# Mutating a minibinder against a bacterial VOC family protein

The target was a bacterial protein of the vicinal oxygen chelate (VOC) family, possibly a single domain of it. Its binding site combined a largely hydrophobic stretch of strands with a helical edge and loops carrying aromatic, nonpolar and charged side chains.

Target sequence: MSQIELIFDHVGVPTDEKQPSEDWVEATRVWVTNPRDHKYHIEYLRFEPDTPCRWEVVNLPHVAYRVKAEDFPKLIEGVEILIEPFDVDDNLSIAYVKKDGMPVEYMVFKDPNVWFGKETEA

Starting design, a three-helix minibinder of 90 residues: SEEERERLEQELPEIAAVMVILFYKAKRVAAEVNDPELKELVEQAKEKLREIVARGEEGEVSEEFLQEMKDFAEFLAKLLEAIEEAKANQ

Modelled complex:
């Protein structure tokens, strides 16, 4: 098995504060910012009280990597899954796993320069 | 140089992620430890992390700043070790 390429995308930080520009993720019931708008690629996440997400996802920061679609099943095999793979929109699929007590997000983009329908630079 | 700026712009987000992760680990374990001095160090670390993140929002990119972030990450790692040791001894 060759090395799986992980491309750093962002670090996510939970917040209770409404941010100026947020996008909604229905499946996880969270408002997220675009990390491409932050020089250090920080994503803020504001979870609604009725989120179905586990405590770790809601309360801890996470590191997110862009990965190839073909590697996605290998990355989630044999690890504790916090969020099963799902499609955020037509461009993006994600999953969360737990590694060393912390959430890690894997992201599969069709076009990494698109964020919730908006053209951006990854 | 342009190559130097591109390297810094790639490295700064990664070291920022390390700082965030280490801080939150330290904060979580410190809540389980009855040691006021370690808890105060965690609060000081929180304030410094907030300041560093804010400087990134202002677009600060330099080798000196990268080194400052690496030094802070090292401090956070040592703080986490101290907190873990304190937890193990109570």
């Amino acid at each position: 098995m060759s090395q799986i390429e992980l491309i750093f995308d962002h670090v996510g930080v939970p917040t209770d504060e409404k941010q100026p520009s947020e996008d909604w993720v229905e499946a996880t019931r969270v408002w997220v910012t675009n990390p491409r708008d932050h020089k250090y690629h920080i994503e803020y996440l504001r979870f609604e009280p009725d989120t179905p997400c586990r405590w770790e996802v809601v309360n801890l920061p996470h590191v997110a990597y862009r990965v190839k679609a073909e590697d996605f099943p290998k990355l989630i095999e044999g690890v504790e899954i916090l969020i099963e793979p799902f499609d955020v929109d037509d461009n993006l699929s994600i999953a969360y796993v737990k590694k060393d007590g912390m959430p890690v997000e894997y992201m599969v983009f069709k076009d990494p320069n698109v964020w919730f329908g908006k053209e951006t630079e990854a | 140089s342009e190559e130097e700026r591109e390297r810094l712009e790639q490295e700064l987000p990664e070291i920022a992620a390390v700082m965030v992760i280490l801080f939150y680990k330290a904060k979580r374990v410190a809540a389980e430890v009855n040691d006021p001095e370690l808890k105060e160090l965690v609060e000081q670390a929180k304030e410094k992390l907030r300041e560093i993140v804010a400087r990134g929002e202002e677009g600060e990119v330099s080798e000196e700043f990268l080194q400052e972030m690496k030094d802070f990450a090292e401090f956070l790692a040592k703080l986490l070790e101290a907190i873990e040791e304190a937890k193990a001894n109570q």

Every structure and binding outcome here came from computation rather than experiment. Each candidate was made from, and compared with, the best design so far, called the reference.

## P13A and A16I

In the binder's first helix, Pro13 rested against target Phe8, Tyr40 and His41, and Ala16 against Tyr40. Introduced together, P13A and A16I were a large setback for predicted binding. The candidate could not be placed reliably on the target. Isoleucine may have crowded Tyr40, or alanine may have covered too little surface, but the effects were not separated.

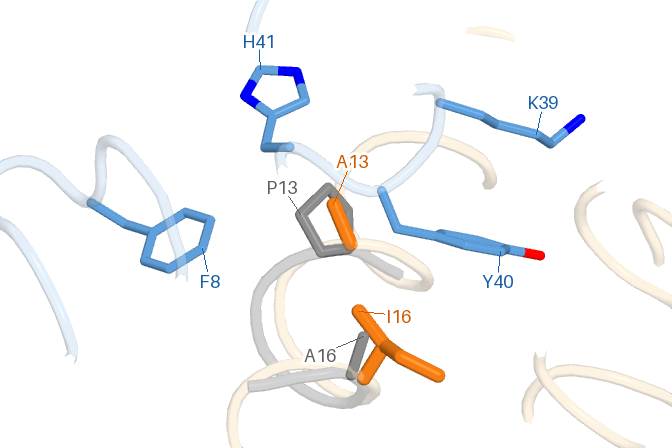
P13A and A16I near target Phe8, Lys39, Tyr40 and His41, with old side chains gray, new ones orange and target residues blue. These views use one predicted model apiece and draw its polar contacts as dashes; the description keeps to bonds found in a majority of the models.

## R28L and E74D

Binder Arg28, in the first helix, lay against target Trp55 and Leu60, while Glu74, in the third, had no consistent contact. Edited by R28L and E74D, the binder was predicted to bind more strongly, and it became the reference.

Leu28 touched target Leu60, and Asp74 stayed off the interface. Binder Glu57 gained a hydrogen bond to target His38, while binder Glu60 lost a backbone hydrogen bond with target Tyr40. Leucine plausibly suited the nonpolar patch better than charged arginine, though neither mutation was tested alone.

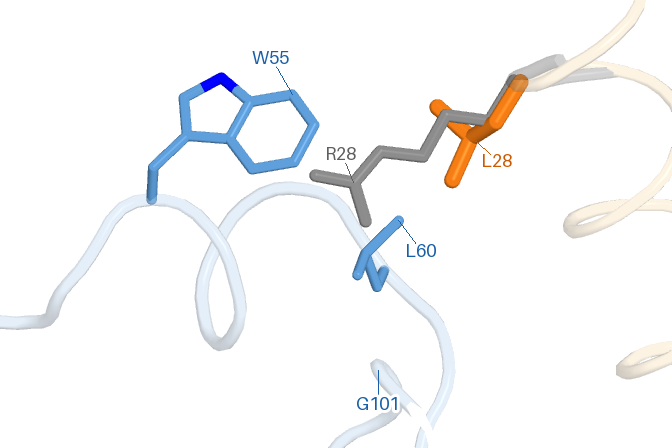
R28L beside target Trp55, Leu60 and Gly101.

## Y24T and G56Y

Binder Tyr24, in the first helix, sat against target Pro61, and Gly56, in the second, shared a backbone hydrogen bond with target Tyr40. When Y24T and G56Y were made, modelled recognition of the target deteriorated sharply. No dependable binding arrangement emerged. Either losing a ring against proline or adding bulk where the backbone approached the target could have been responsible.

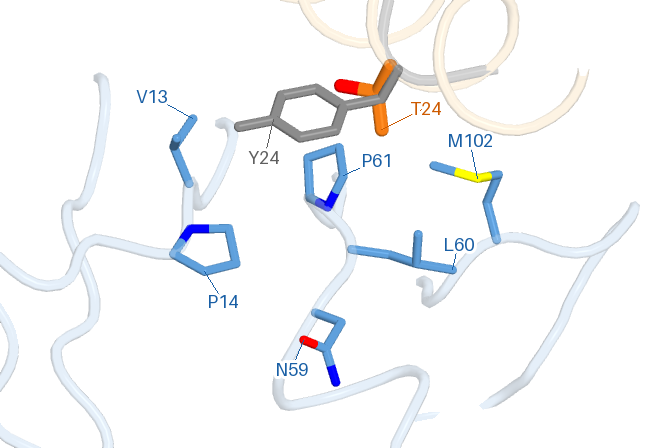
Y24T laid onto the reference pose, near target Val13, Leu60, Pro61 and Met102.

## P13I

P13I replaced only the binder proline that met target Phe8, Tyr40 and His41. It was a major setback for predicted binding. Ile13 reached the same residues, but binder Glu14 lost target Phe8 and binder Ile21 lost target Pro61. The larger side chain may have nudged the helix out of its seat.

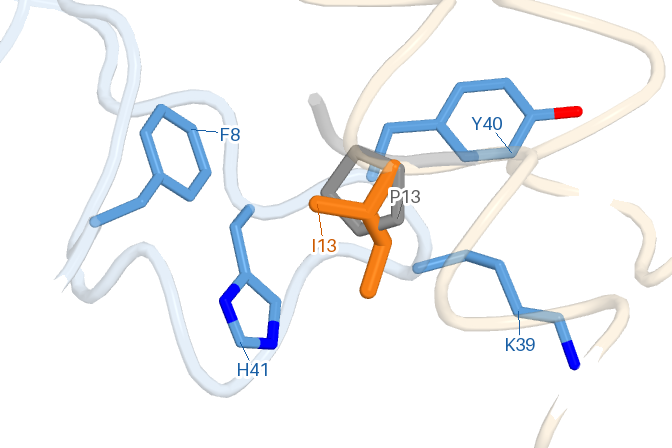
P13I among target Phe8, Lys39, Tyr40 and His41.

## P13V and F65W

This candidate changed the same proline along with binder Phe65, which leaned on target Tyr40 from the third helix. With P13V and F65W, the binder was expected to bind about as strongly, and the reference stayed.

Val13 kept the proline's contacts and Trp65 hydrogen-bonded to target Tyr40, while binder Glu14 lost target Phe8. Valine, close to proline in size, may have fitted better than isoleucine, or tryptophan may have offset a loss.

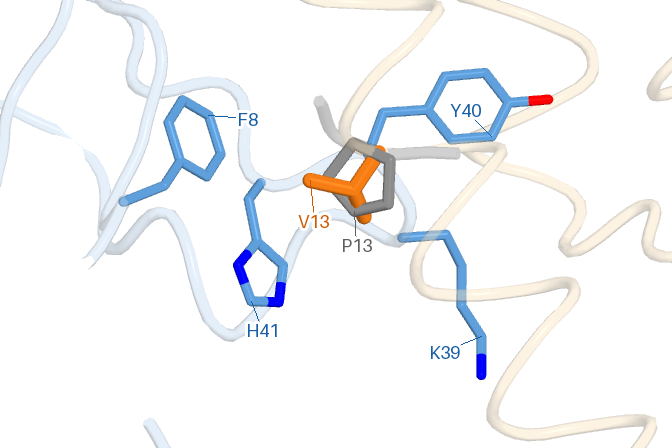
P13V among target Phe8, Lys39, Tyr40 and His41.

## I52L

Binder Ile52, in the second helix, only grazed target Tyr40. Once I52L was made, predicted recognition deteriorated. Leu52 grazed Tyr40 too, but binder Val53 lost its contact with target Ile42, and binder Glu57 lost a hydrogen bond to target Tyr44. Moving the side chain's branch point may have shifted how this helix met the target.

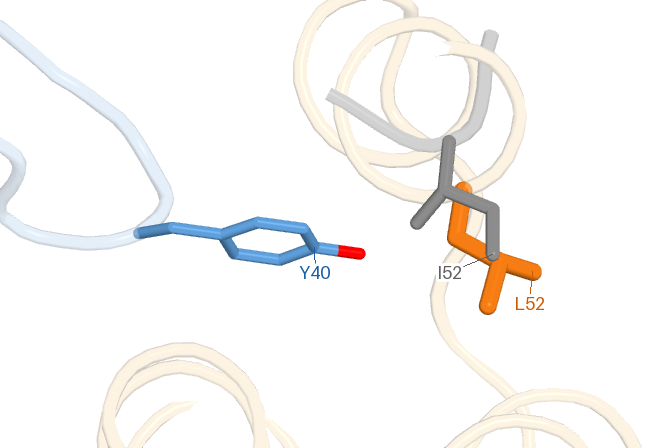
I52L beside target Tyr40.

## I21T

Binder Ile21, in the first helix, nestled among target Pro61, Val63 and Met102. Introduced here, I21T was a severe setback for computed binding. The model found no convincing placement for the binder. Threonine is smaller and polar, and its hydroxyl probably had no good partner among these nonpolar side chains.

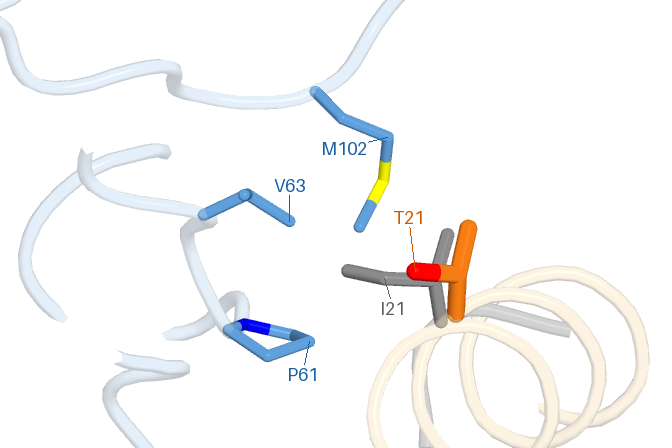
I21T laid onto the reference pose, with target Pro61, Val63 and Met102.

## I21V

I21V trimmed a carbon from the same isoleucine facing target Pro61, Val63 and Met102. So edited, the binder was predicted to bind less strongly. Val21 made only glancing contact with Val63. Together with the larger loss for threonine, this suggested that the position needed both hydrophobicity and reach.

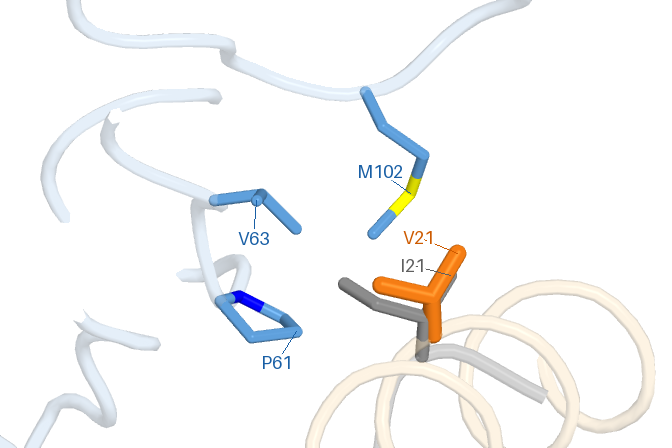
I21V facing target Pro61, Val63 and Met102.

## Y24I

Y24I exchanged the binder ring lying on target Pro61 for a branched aliphatic side chain. Modelled recognition fell steeply, and the binder's position became uncertain. Aromatic faces often stack well against proline, so hydrophobicity alone may not have replaced the shape of Tyr24.

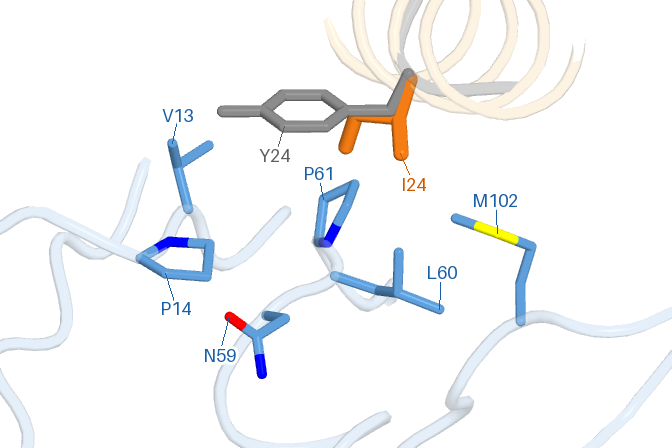
Y24I laid onto the reference pose, near target Val13, Leu60, Pro61 and Met102.

## V20F and Q44E

Binder Val20, in the first helix, touched target Val11 and Pro61, whereas Gln44, in the second, had no lasting contact. Together, V20F and Q44E were an improvement for predicted binding, and both were carried forward.

Phe20 kept the valine's partners and also reached target Val13 and Ile42, while Glu44 remained uninvolved. The ring probably filled spare hydrophobic space over the strands, although a contribution from Q44E could not be excluded.

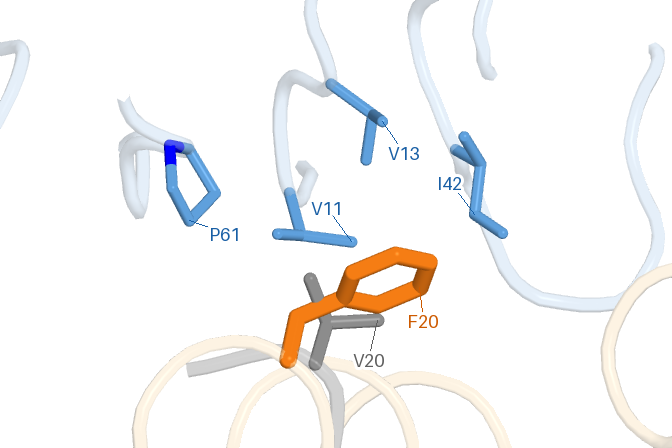
V20F with target Val11, Val13, Ile42 and Pro61.

## Y24L and V61D

Binder Tyr24 covered target Pro61, and binder Val61, in the loop before the third helix, lay along target Lys39. Carrying Y24L and V61D, the binder was expected to bind far less strongly. No trustworthy complex was obtained, so nothing showed whether aspartate could pair with the lysine. The result fitted a need for the ring at position 24, but V61D may also have hurt.

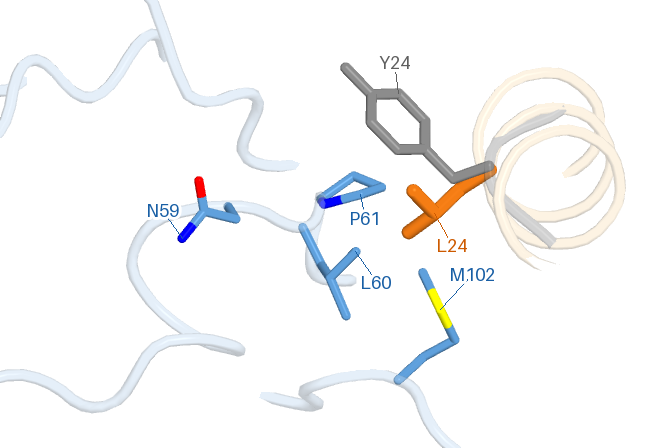
Y24L laid onto the reference pose, with target Asn59, Leu60, Pro61 and Met102.

## Y24M and V53L

Y24M put a flexible side chain opposite target Pro61, and V53L enlarged the binder valine that touched target Ile42. With both made, computed recognition deteriorated greatly, leaving no well-defined binding mode. Methionine may have been another poor substitute for the flat tyrosine ring, though the part played by Leu53 was unknown.

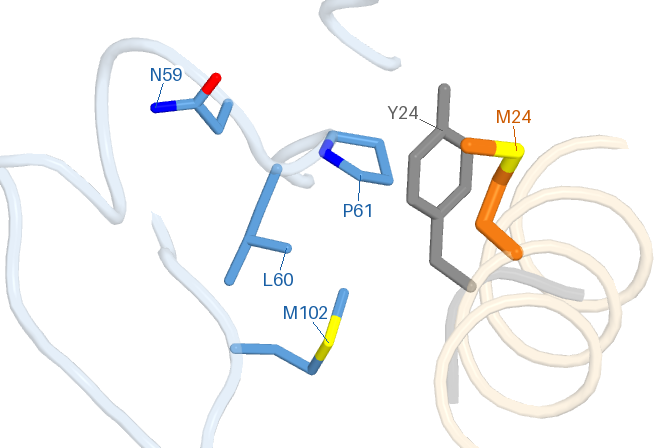
Y24M near target Asn59, Leu60, Pro61 and Met102.

## R55Y

Binder Arg55, in the second helix, just brushed target Tyr40. Introduced alone, R55Y was an improvement for modelled binding, and this candidate became the reference.

Tyr55 itself held no regular contact with the target. Elsewhere, binder Leu12 met target Lys39, and binder Ile52 and Gly56 gained backbone hydrogen bonds with target Tyr40 and Lys39, respectively. Binder Glu9 lost its salt bridge to Lys39, Phe20 lost target Val11, and Phe65 eased away from Tyr40. The binder may have resettled against the target loop, but these mixed changes did not clearly explain the gain.

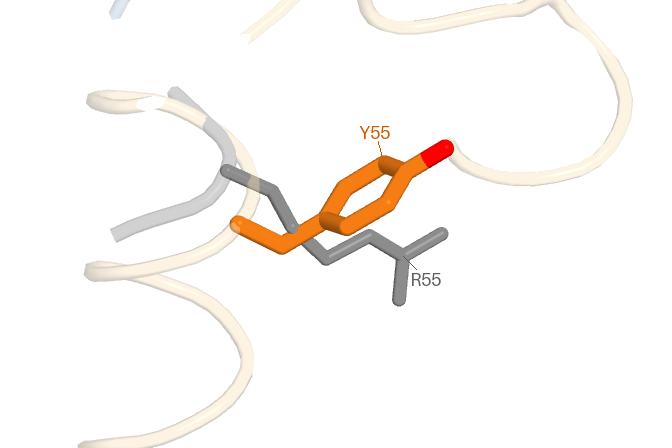
R55Y, with no target residue close enough to be drawn.

## A17F and F20V

Binder Ala17 faced target Phe8 and Val11, and Phe20 contacted target Val13, Ile42 and Pro61. A17F and F20V in effect moved the ring back by one helical turn. Edited this way, the binder was predicted to bind much less strongly, and it had no reliable position on the target. A ring at 17 probably lacked room, while valine at 20 likely gave up useful packing.

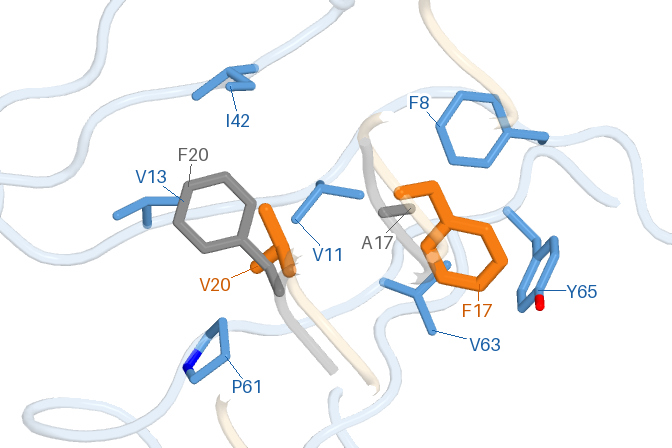
A17F and F20V with target Phe8, Val11, Val13, Ile42, Pro61 and Val63.

## L12E and E14W

In the binder's first helix, Leu12 lay against target Lys39 and Tyr40, and Glu14 against target Phe8. When L12E and E14W were made, expected recognition dropped sharply. The complex was too uncertain for contacts to be read. A charge pressed against Tyr40 or excess bulk beside Phe8 could each have contributed.

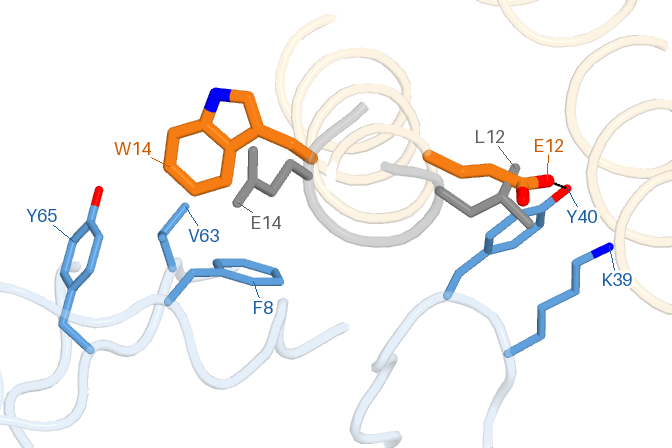
L12E and E14W with target Phe8, Lys39, Tyr40, Val63 and Tyr65.

## A17Y

A17Y enlarged the binder alanine facing target Phe8 and Val11, leaving Phe20 in place. It was a large setback for predicted binding. Tyr17 touched target Val11 and Val63 but not Phe8, while binder Glu14 lost Phe8 and Ile21 lost Val63. As with phenylalanine here, the ring seemed too large for a spot where the helix ran close to the target.

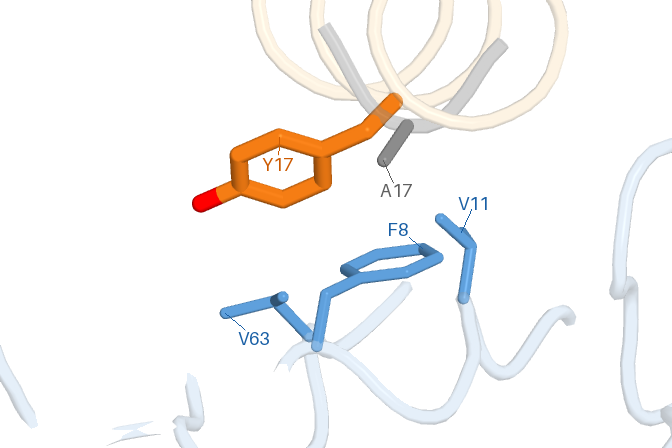
A17Y among target Phe8, Val11 and Val63.

## F65E

In the reference, binder Phe65 now only skimmed target Tyr40. Edited by F65E, the binder was computed to bind more strongly, and the mutation was kept.

Glu65 formed a salt bridge with target Lys39, and both hydrogen-bonded to and rested against Tyr40. Binder Glu58 gained a backbone hydrogen bond with Lys39, whereas Leu12 lost touch with that lysine, and Ile52 and Gly56 lost backbone hydrogen bonds with Tyr40. A carboxylate probably suited this loop because it could engage the lysine's charge and accept a hydrogen bond from the tyrosine.

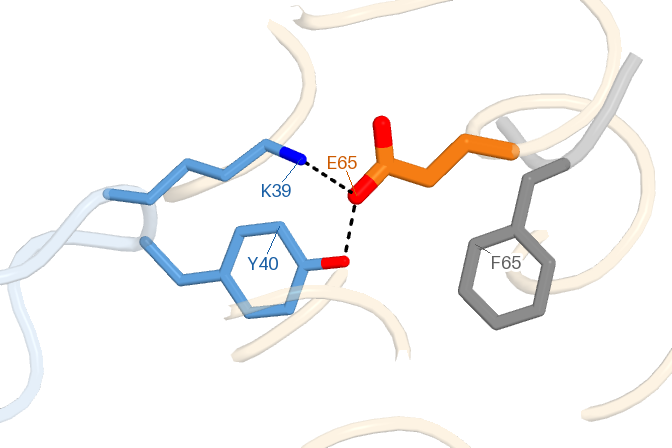
F65E beside target Lys39 and Tyr40.

## E57S

Binder Glu57, at the end of the second helix, lay against target His38 and hydrogen-bonded to it. With E57S made, predicted recognition continued essentially unaltered, and the reference was retained. Ser57 only lightly touched target His38 and Lys39. The lost bond apparently added little, as is common where water competes for polar groups.

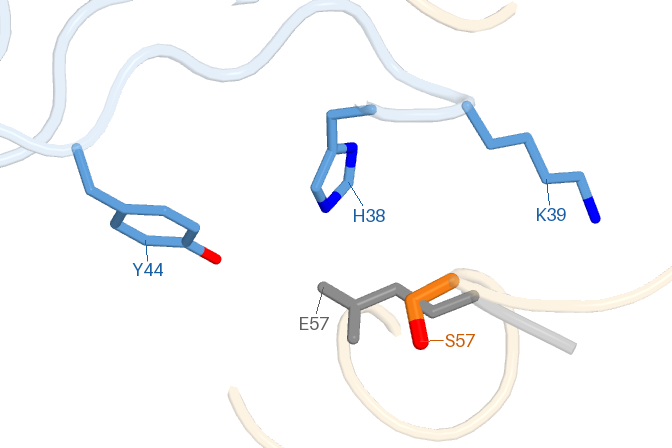
E57S near target His38, Lys39 and Tyr44.

## E14L

E14L put a nonpolar side chain in place of the binder glutamate resting on target Phe8. It was a roughly neutral change for modelled binding and was not carried forward. Leu14 still touched Phe8, and contact with target Pro61 passed from binder Ile21 to Phe20. The glutamate's carbon stem may already have supplied most of the packing available there.

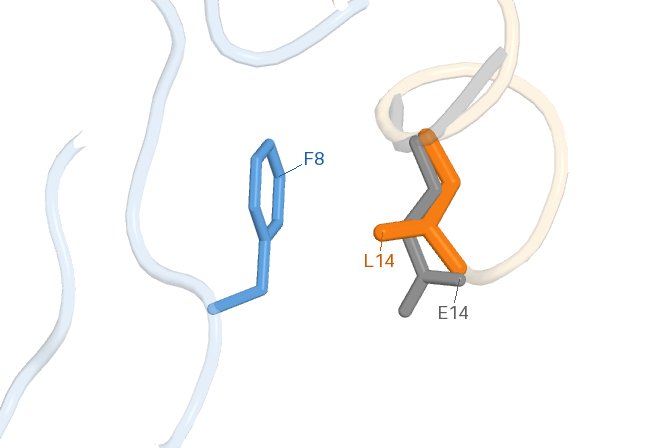
E14L beside target Phe8.

## The design with V20F, R28L, Q44E, R55Y, F65E and E74D

The best design overall was the reference established by F65E. Its predicted binding was far better than that of the starting design, and its interface was modelled with confidence.

Final sequence: SEEERERLEQELPEIAAVMFILFYKAKLVAAEVNDPELKELVEEAKEKLREIVAYGEEGEVSEEELQEMKDFADFLAKLLEAIEEAKANQ

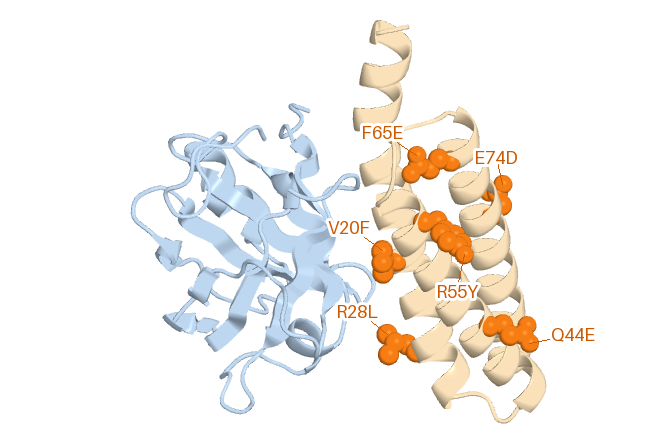
The whole final complex, with the target pale blue, the binder pale orange and side chains that differ from the start as orange spheres.

## What the predictions favored

The predictions favored a helix with a closely fitted, mostly hydrophobic face. Binder Phe20 covered target Val11, Val13 and Ile42, Ile21 reached target Pro61, Val63 and Met102, and Tyr24 lay on target Leu60 and Pro61. Position 21 did best with the full length of isoleucine, and every candidate lacking Tyr24 fared far worse, although no other aromatic was tried there. Further along, binder Leu28 met target Trp55 and Leu60, and binder Lys25 paired with target Asp100. Phe20 and Leu28 each arrived with a second mutation, so their individual value remained an inference.

Near target Phe8 and Tyr40, the favored binder residues were compact: Pro13, Ala16 and Ala17. The target loop carrying Lys39 and Tyr40 suited mixed chemistry, with an acidic side chain at binder position 65, backbone hydrogen bonds from Gly56, Glu58 and Gly59, and nonpolar support from Leu12, Val61 and Met69. Tyrosine was preferred to arginine at binder position 55 for no clear reason, while positions 14 and 57 tolerated leucine and serine, respectively.

The changes to avoid in the binder, by these predictions, were a large ring at 17, isoleucine at 13, a shorter or polar side chain at 21, a nonaromatic one at 24, and even the conservative swap to leucine at 52.